Designing a minibinder against Helicobacter UreE

The starting design is a 76-residue minibinder with five strands and a helix. Its first strand pairs with a strand near the end of the target, the urease accessory protein UreE from Helicobacter. All structures and outcomes here are computed predictions, not measurements.

Target sequence: MIIERLVGNLRDLNPLDFSVDHVDLEWFETRKKIARFKTRQGKDIAIRLKDAPKLGLSQGDILFKEEKEIIAVNILDSEVIHIQAKSVAEVAKICYEIGNRHAALYYGESQFEFKTPFEKPTLALLEKLGVQNRVLSSKLDSKERLTVSMPHSEPNFKVSLASDFKVVVK

Starting design: GIAYIYDLKTGKYVFKARLLMEDEDPEYTGTRSYLLLFETKEEAEKAVNFLRNKKNVEAEIINETPDGYEVFVEQR

Modelled complex:
């Protein structure tokens, strides 16, 4: 099964009218434009999204919908640092420091609340800054993600040193 | 465009395909994905077998169209 576009979101329909299957994604898989997934019901699907959402696939995004059948996105819970800023100055500092590290950043549910994937260096940074934080299992929904408005060349923080081939486009 | 698979061990181009899509992982995990089109099933299968012998590489024929065989490639 090949999926080329999104066809809606579960929030905009009554899921009781449908048999709903899911593809479980990690938060870092939601911005892939080309991927293979197995659904919870065991269906093999491939996505190729030419017009993929800039923020990534969001919770409840519908990949397939026919008659009474739906395949929708579920974003898995992961280890998340919840960050509570106390002032505009703290907000600015948090956004600047996390942005400089190329770490993902999400709005939280409360004013001045943010979320970022758990990483030891990120936690250490927040502790050094004296910023209120807690680590718990939660969802990083793409619709709540902050993005960069202008593309730019960024340092690669993960480097593969072993490559036996490359693809050359001419 | 036209894409070539270059074998770094031999220093030779080993496969030619049409590049349908390419995806660089925006999360900086090092993952890179391709969707390649081969004109024949034989060439697509040879390419899949070659790529599957590489470390941390997935490859599979995912679709057959009038224009050829679509191969998904993911390097982690």
């Amino acid at each position: 099964m090949i999926i080329e576009r999104l066809v809606g979101n579960l929030r905009d329909l009554n899921p009781l009218d449908f048999s709903v299957d899911h593809v479980d994604l990690e938060w870092f898989e939601t911005r892939k434009k080309i991927a293979r997934f197995k659904t919870r019901q065991g269906k093999d699907i491939a996505i190729r999204l030419k017009d993929a959402p800039k923020l990534g696939l969001s919770q409840g995004d519908i990949l397939f919908k026919e008659e009474k059948e739906i395949i929708a996105v579920n974003i898995l819970d992961s280890e998340v640092i919840h960050i509570q800023a106390k002032s505009v100055a703290e907000v600015a500092k948090i956004c600047y420091e996390i942005g400089n590290r190329h770490a993902a950043l999400y709005y939280g549910e409360s004013q001045f609340e943010f979320k970022t994937p758990f990483e030891k260096p990120t936690l250490a940074l927040l502790e050094k800054l004296g910023v209120q934080n807690r680590v718990l299992s939660s969802k990083l929904d793409s619709k709540e993600r902050l993005t960069v408005s202008m593309p730019h060349s960024e340092p690669n923080f993960k480097v593969s040193l072993a490559s036996d081939f490359k693809v050359v486009v001419k | 465009g036209i894409a070539y698979i270059y074998d770094l061990k031999t220093g030779k181009y080993v496969f030619k395909a049409r590049l349908l899509m390419e995806d660089e992982d925006p999360e900086y995990t090092g993952t890179r994905s391709y969707l390649l089109l081969f004109e024949t099933k034989e060439e697509a299968e040879k390419a899949v077998n070659f790529l599957r012998n590489k470390k941390n590489v997935e490859a599979e024929i995912i679709n057959e169209t009038p224009d050829g065989y679509e191969v998904f490639v993911e390097q982690r």

The strand pairing runs along target Asp164 to Lys170, with several binder side chains gathered around target Phe165. The binder's sheet lies against target Ile34, Arg36 and Arg48, and a binder loop reaches target Trp27, Phe28 and Arg31.

Problem: Binder Ser33, in the third strand, only grazes target Ile34. What does S33W do?

Solution: Predicted affinity falls sharply, and the variant cannot be placed reliably on the target. There is probably too little room for tryptophan.

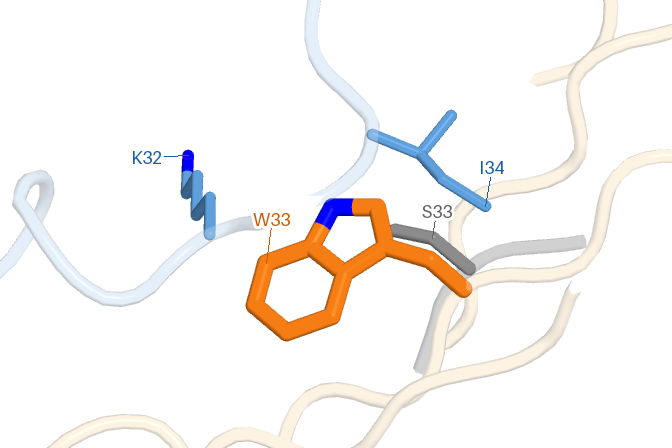
S33W beside target Lys32 and Ile34, with the old side chain gray, the new one orange and target residues blue. These views use one predicted model apiece and draw its polar contacts as dashes; the description keeps to bonds found in a majority of the models.

Problem: Binder Asp23, in the second strand, hydrogen-bonds to the backbone of target Lys33 and rests against Lys33 and Ile34. How does D23K fare?

Solution: It is a far poorer predicted binder, with no dependable placement. The target's run of Arg31, Lys32 and Lys33 likely repels another positive charge.

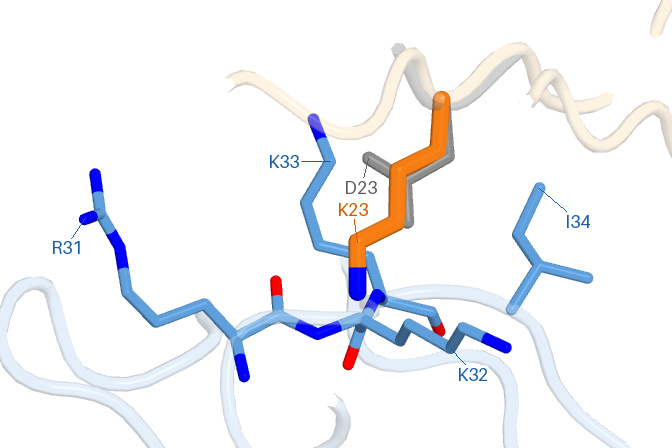
D23K laid onto the earlier design's pose, with target Arg31, Lys32, Lys33 and Ile34.

Problem: Binder Ile5, in the first strand, brushes target Phe165 and Lys166. What follows from I5P?

Solution: The swap is predicted to be neutral and is not kept. Proline meets target Phe165 while binder Lys54 leaves it, perhaps an even trade.

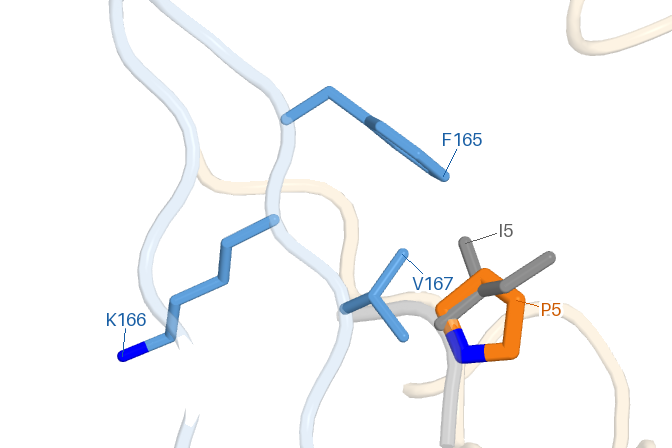
I5P with target Phe165, Lys166 and Val167.

Problem: What if binder Asp23, lying against target Lys33 and Ile34, undergoes the swap D23Q?

Solution: Predicted affinity rises, making this the best design so far. Glutamine hydrogen-bonds to the backbones of target Arg31 and Lys33 and lies against Lys32 and Lys33. Binder Asp25 gains a salt bridge to target Lys32, and binder Tyr28 meets target Phe28. The longer amide may help seat the neighboring loop.

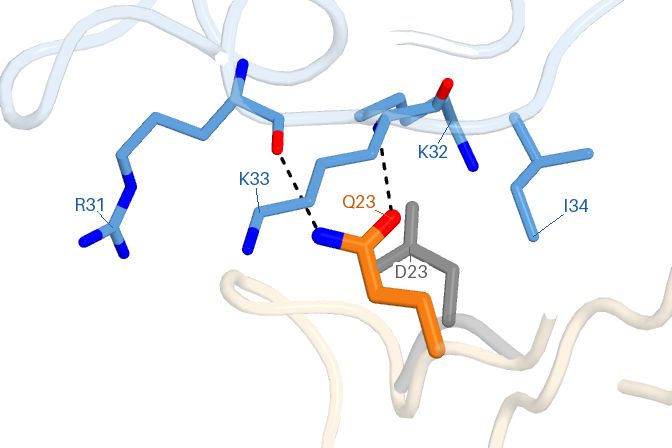
D23Q with target Arg31, Lys32, Lys33 and Ile34.

Problem: Binder Leu35, in the third strand, leans on target Arg48. How does L35H compare?

Solution: It is far inferior by the score. Histidine adds a hydrogen bond to target Arg48 and touches Ile34, but binder Ile62 loses contact with target Arg36. Burying a polar ring may cost more than the bond repays.

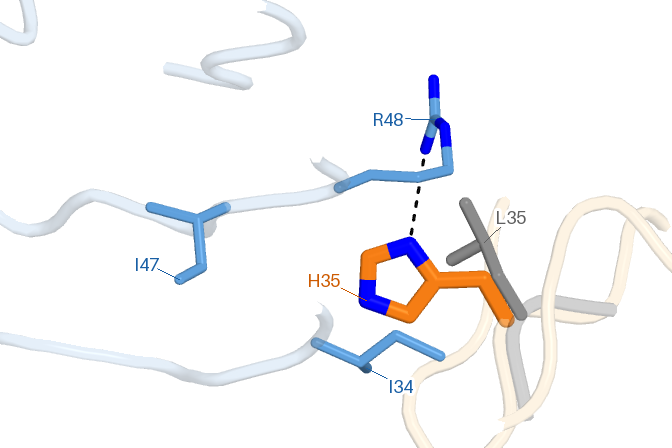
L35H with target Ile34, Ile47 and Arg48.

Problem: Binder loop residue Pro26 rests on target Arg31 and hydrogen-bonds to it through the backbone. What does P26W do?

Solution: The variant underperforms in silico. Tryptophan contacts target His152 instead, while binder Asp25 and Glu27 lose target Lys32 and Phe28, respectively. Proline's rigidity probably helps shape this loop.

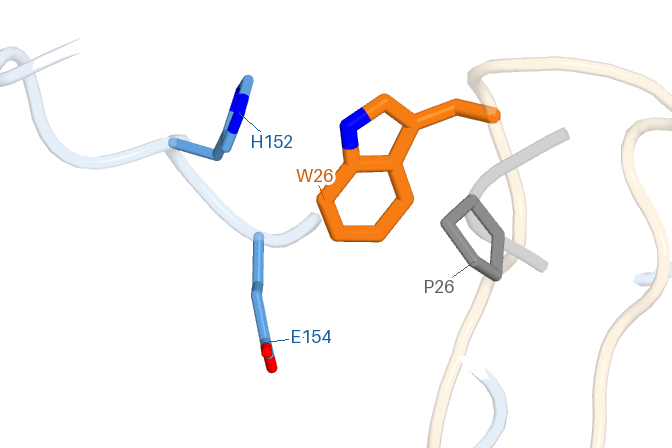
P26W with target His152 and Glu154, the old binder laid onto the new pose.

Problem: Binder Leu51, in the helix, sits against target Phe165. What comes of L51V?

Solution: Predicted affinity falls. Valine still touches that ring, and contacts are gained elsewhere, so the contacts do not explain the drop. Valine's lower preference for helices may contribute.

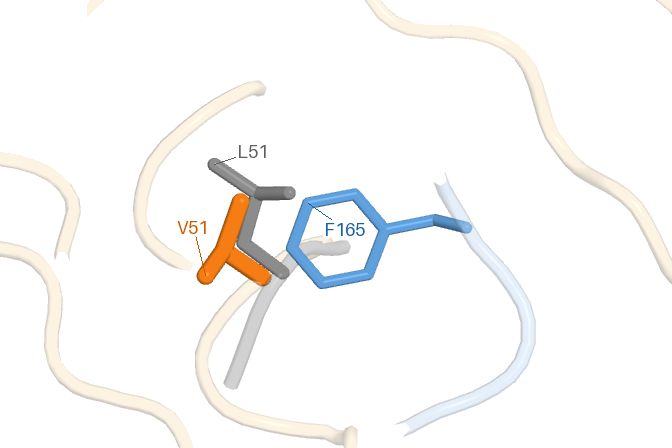
L51V with target Phe165.

Problem: Binder Tyr34, in the third strand, contacts target Val167. How does Y34W perform?

Solution: It ties by the score and is set aside. Tryptophan reaches target Phe165 as well as Val167, but other contacts shift, and the loss of binder Asp25's salt bridge may offset the gain.

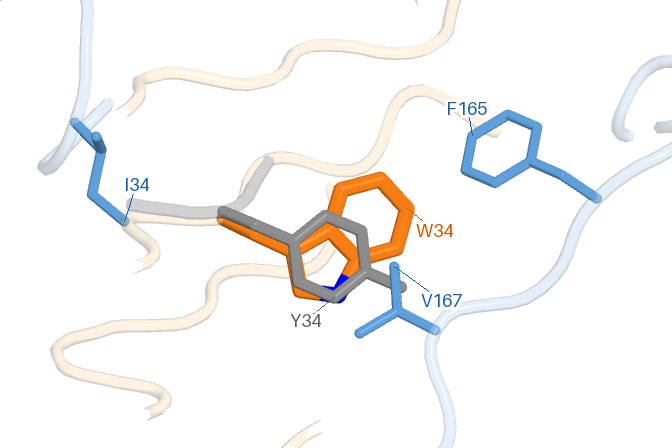
Y34W with target Ile34, Phe165 and Val167.

Problem: Binder Glu22, in the second strand, makes only glancing contact with target Ile34 and Val169. What is the effect of E22V?

Solution: The swap is predicted to be deleterious. Valine just brushes target Ile34, while binder Asp25, Pro26 and Tyr28 lose contacts with target Lys32, Arg31 and Phe28. The harm may be indirect, passing through the loop.

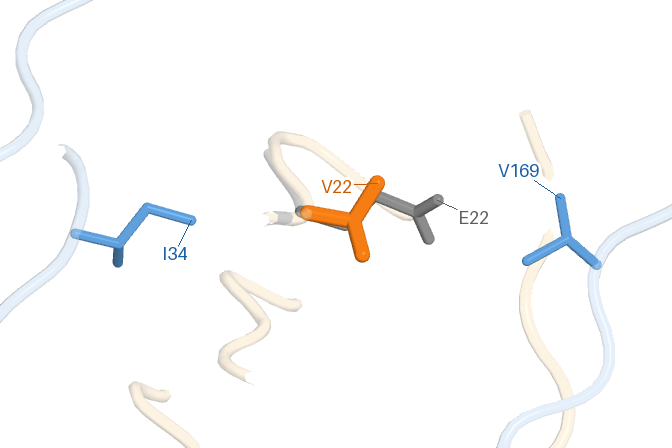
E22V with target Ile34 and Val169.

Problem: Binder Pro26 lies against the positively charged target Arg31. What happens with P26D?

Solution: Predicted affinity falls steeply. Aspartate hardly reaches the arginine, and the salt bridges from binder Asp25 to target Lys32 and from binder Glu27 to target Arg31 disappear. Loop shape seems to matter more here than complementary charge.

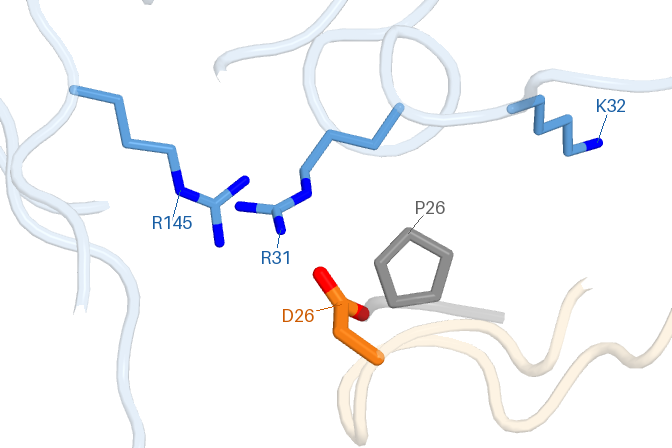
P26D with target Arg31, Lys32 and Arg145.

Problem: Binder Gly1 begins the first strand and has no lasting contact with the target. What does G1Y bring?

Solution: Predicted affinity is essentially unchanged, so glycine stays. Tyrosine touches target Val169, but a contact at the chain's tip may be too mobile to add much.

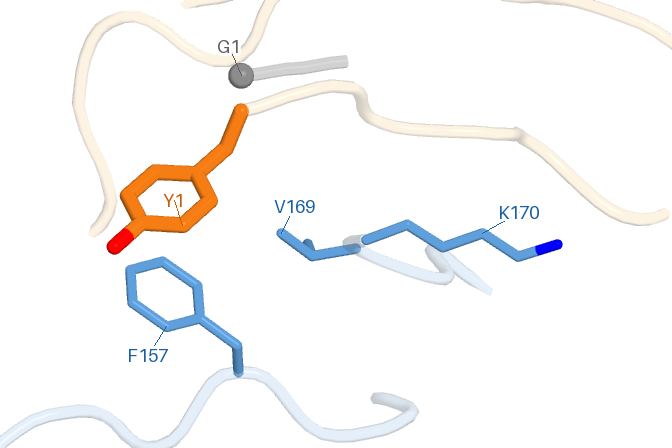
G1Y with target Phe157, Val169 and Lys170.

Problem: Binder Glu70, in the fifth strand, forms a salt bridge with target Arg48. How does E70R fare?

Solution: This variant is a poorer predicted binder. The new arginine touches target Ile2 but sits near target Arg48, likely turning attraction into repulsion.

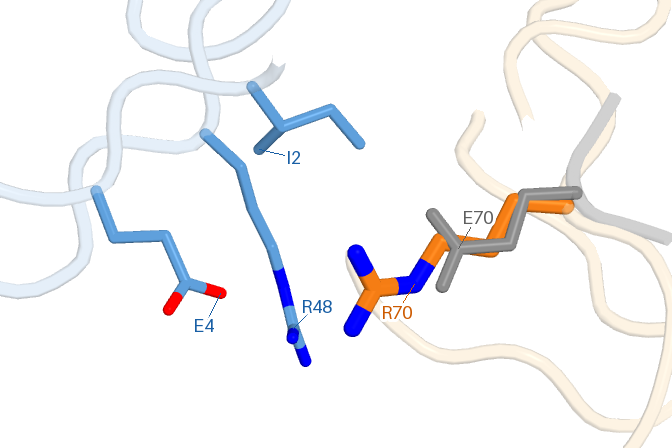
E70R with target Ile2, Glu4 and Arg48.

Problem: Binder Pro26 contacts target Arg31, including through a backbone hydrogen bond. What does the swap P26E do?

Solution: It is predicted to be strongly deleterious. Glutamate finds no steady partner, and binder Asp25 and Glu27 again lose target Lys32 and Phe28. All three replacements point to a structural role for proline.

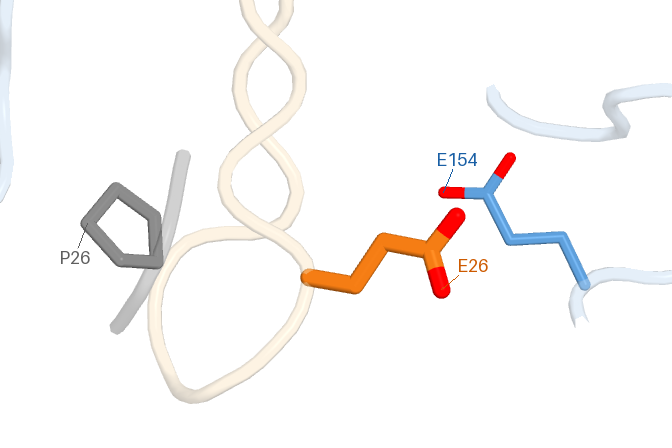
P26E with target Glu154, the old binder laid onto the new pose.

Problem: Binder loop residue Glu27 lies against target Trp27 and Phe28 and forms salt bridges with target Arg31 and Arg145. What follows from E27L?

Solution: The variant underperforms badly in silico. Leucine touches target Phe28 and Lys32, but both bridges vanish and neighboring loop contacts go too. The carboxylate probably anchors the loop.

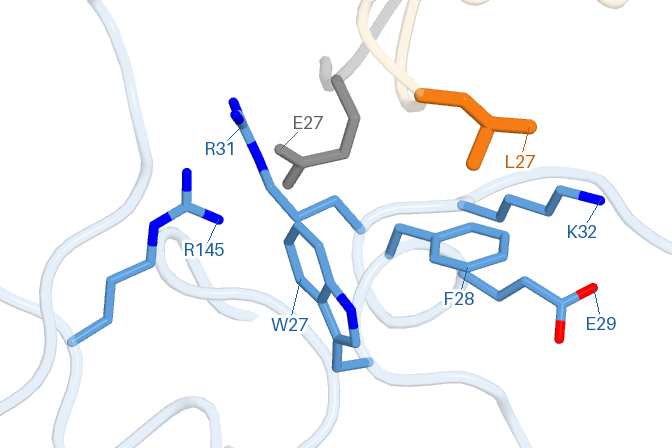
E27L with target Trp27, Phe28, Glu29, Arg31, Lys32 and Arg145.

Problem: In the best design so far, binder Ile62, in the fourth strand, rests against target Arg36. How does I62E compare?

Solution: It is a better predicted binder, and the swap is carried forward with D23Q. Glutamate touches target Arg36 and Ala46 and forms salt bridges with Arg36 and Arg48. Pairing with both arginines apparently outweighs the loss of binder Glu60's bridge to target Arg36.

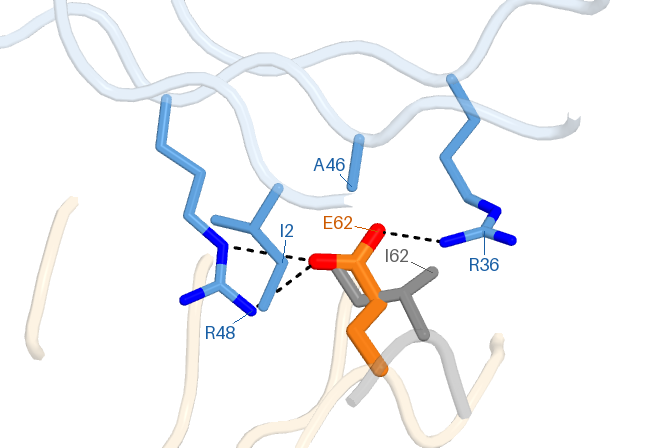
I62E with target Ile2, Arg36, Ala46 and Arg48.

Problem: Binder loop residue Asp25 has a salt bridge to target Lys32. What does D25Y do?

Solution: Predicted affinity falls. Tyrosine lies on target Lys32 and hydrogen-bonds to the backbones of target Phe28 and Glu29. That seems too little to replace the salt bridge and binder Pro26's hydrogen bond to target Arg31, which are both lost.

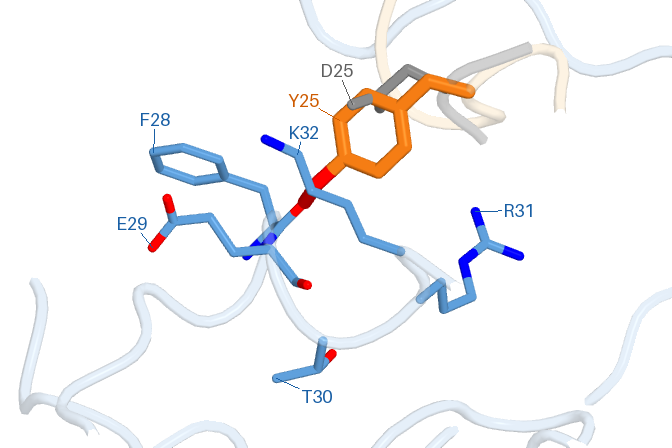
D25Y with target Phe28, Glu29, Thr30, Arg31 and Lys32.

Problem: Binder Glu70 now shares target Arg48 with binder Glu62. What is the effect of E70K?

Solution: The variant is far inferior by the score. Lysine loses the arginine and only skims target Glu4, while binder Glu62 loses target Arg36 and Ala46. As with E70R, positive charge appears ill suited to this basic patch.

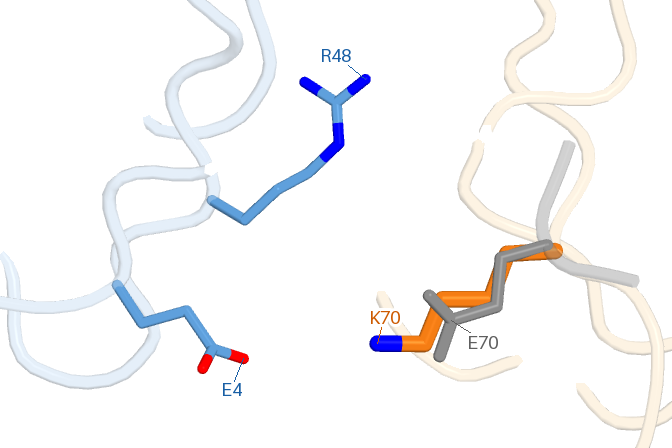
E70K with target Glu4 and Arg48.

Problem: Binder Gln23 hydrogen-bonds to the backbones of target Arg31 and Lys33. With binder Glu62 in place, what does the reversal Q23D do?

Solution: It is predicted to be neutral, and glutamine stays. Aspartate keeps the bond to target Lys33 and regains Ile34, but binder Asp25's salt bridge and Pro26's hydrogen bond go. New contacts from binder Met21 to target Lys33 and Leu49 may compensate. Glutamine's earlier advantage seems to depend on the surrounding sequence.

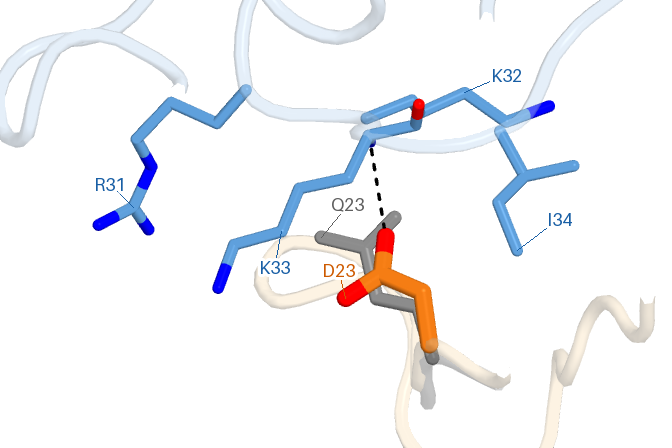
Q23D with target Arg31, Lys32, Lys33 and Ile34.

The best design overall carries D23Q and I62E. It is a far better predicted binder than the start, and its interface is modelled with confidence.

Final design: GIAYIYDLKTGKYVFKARLLMEQEDPEYTGTRSYLLLFETKEEAEKAVNFLRNKKNVEAEIENETPDGYEVFVEQR

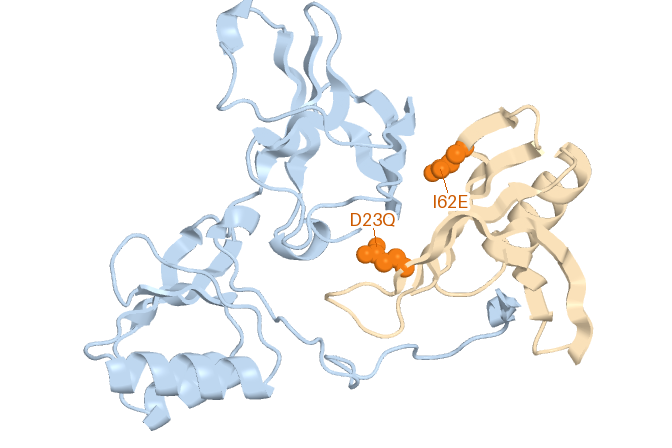
The final complex, with the target pale blue, the binder pale orange and the side chains changed by D23Q and I62E as orange spheres.

The predictions favor a binder that pairs the backbone of Ile2, Tyr4, Tyr6 and Leu8 with the target's final stretch and supports it with hydrophobic side chains. Leucine is preferred to valine at binder position 51, against target Phe165, and either tyrosine or tryptophan serves at 34, against target Val167. Facing target Arg36 and Arg48, they favor glutamates at binder positions 62 and 70, with leucine at 35 and a small residue at 33 nearby. Binder Met21 and Phe72 also cover target Ile34, though neither is varied here.

Along target Arg31 to Lys33, the favored binder has glutamine or aspartate at 23, followed by a loop bearing Asp25, Pro26 and Glu27. The predictions argue against positive charge at binder positions 23 and 70, bulk at 33, a polar ring at 35, and replacing the loop's proline or trading its acids for larger or greasier groups. An added contact alone is no assurance of higher predicted affinity.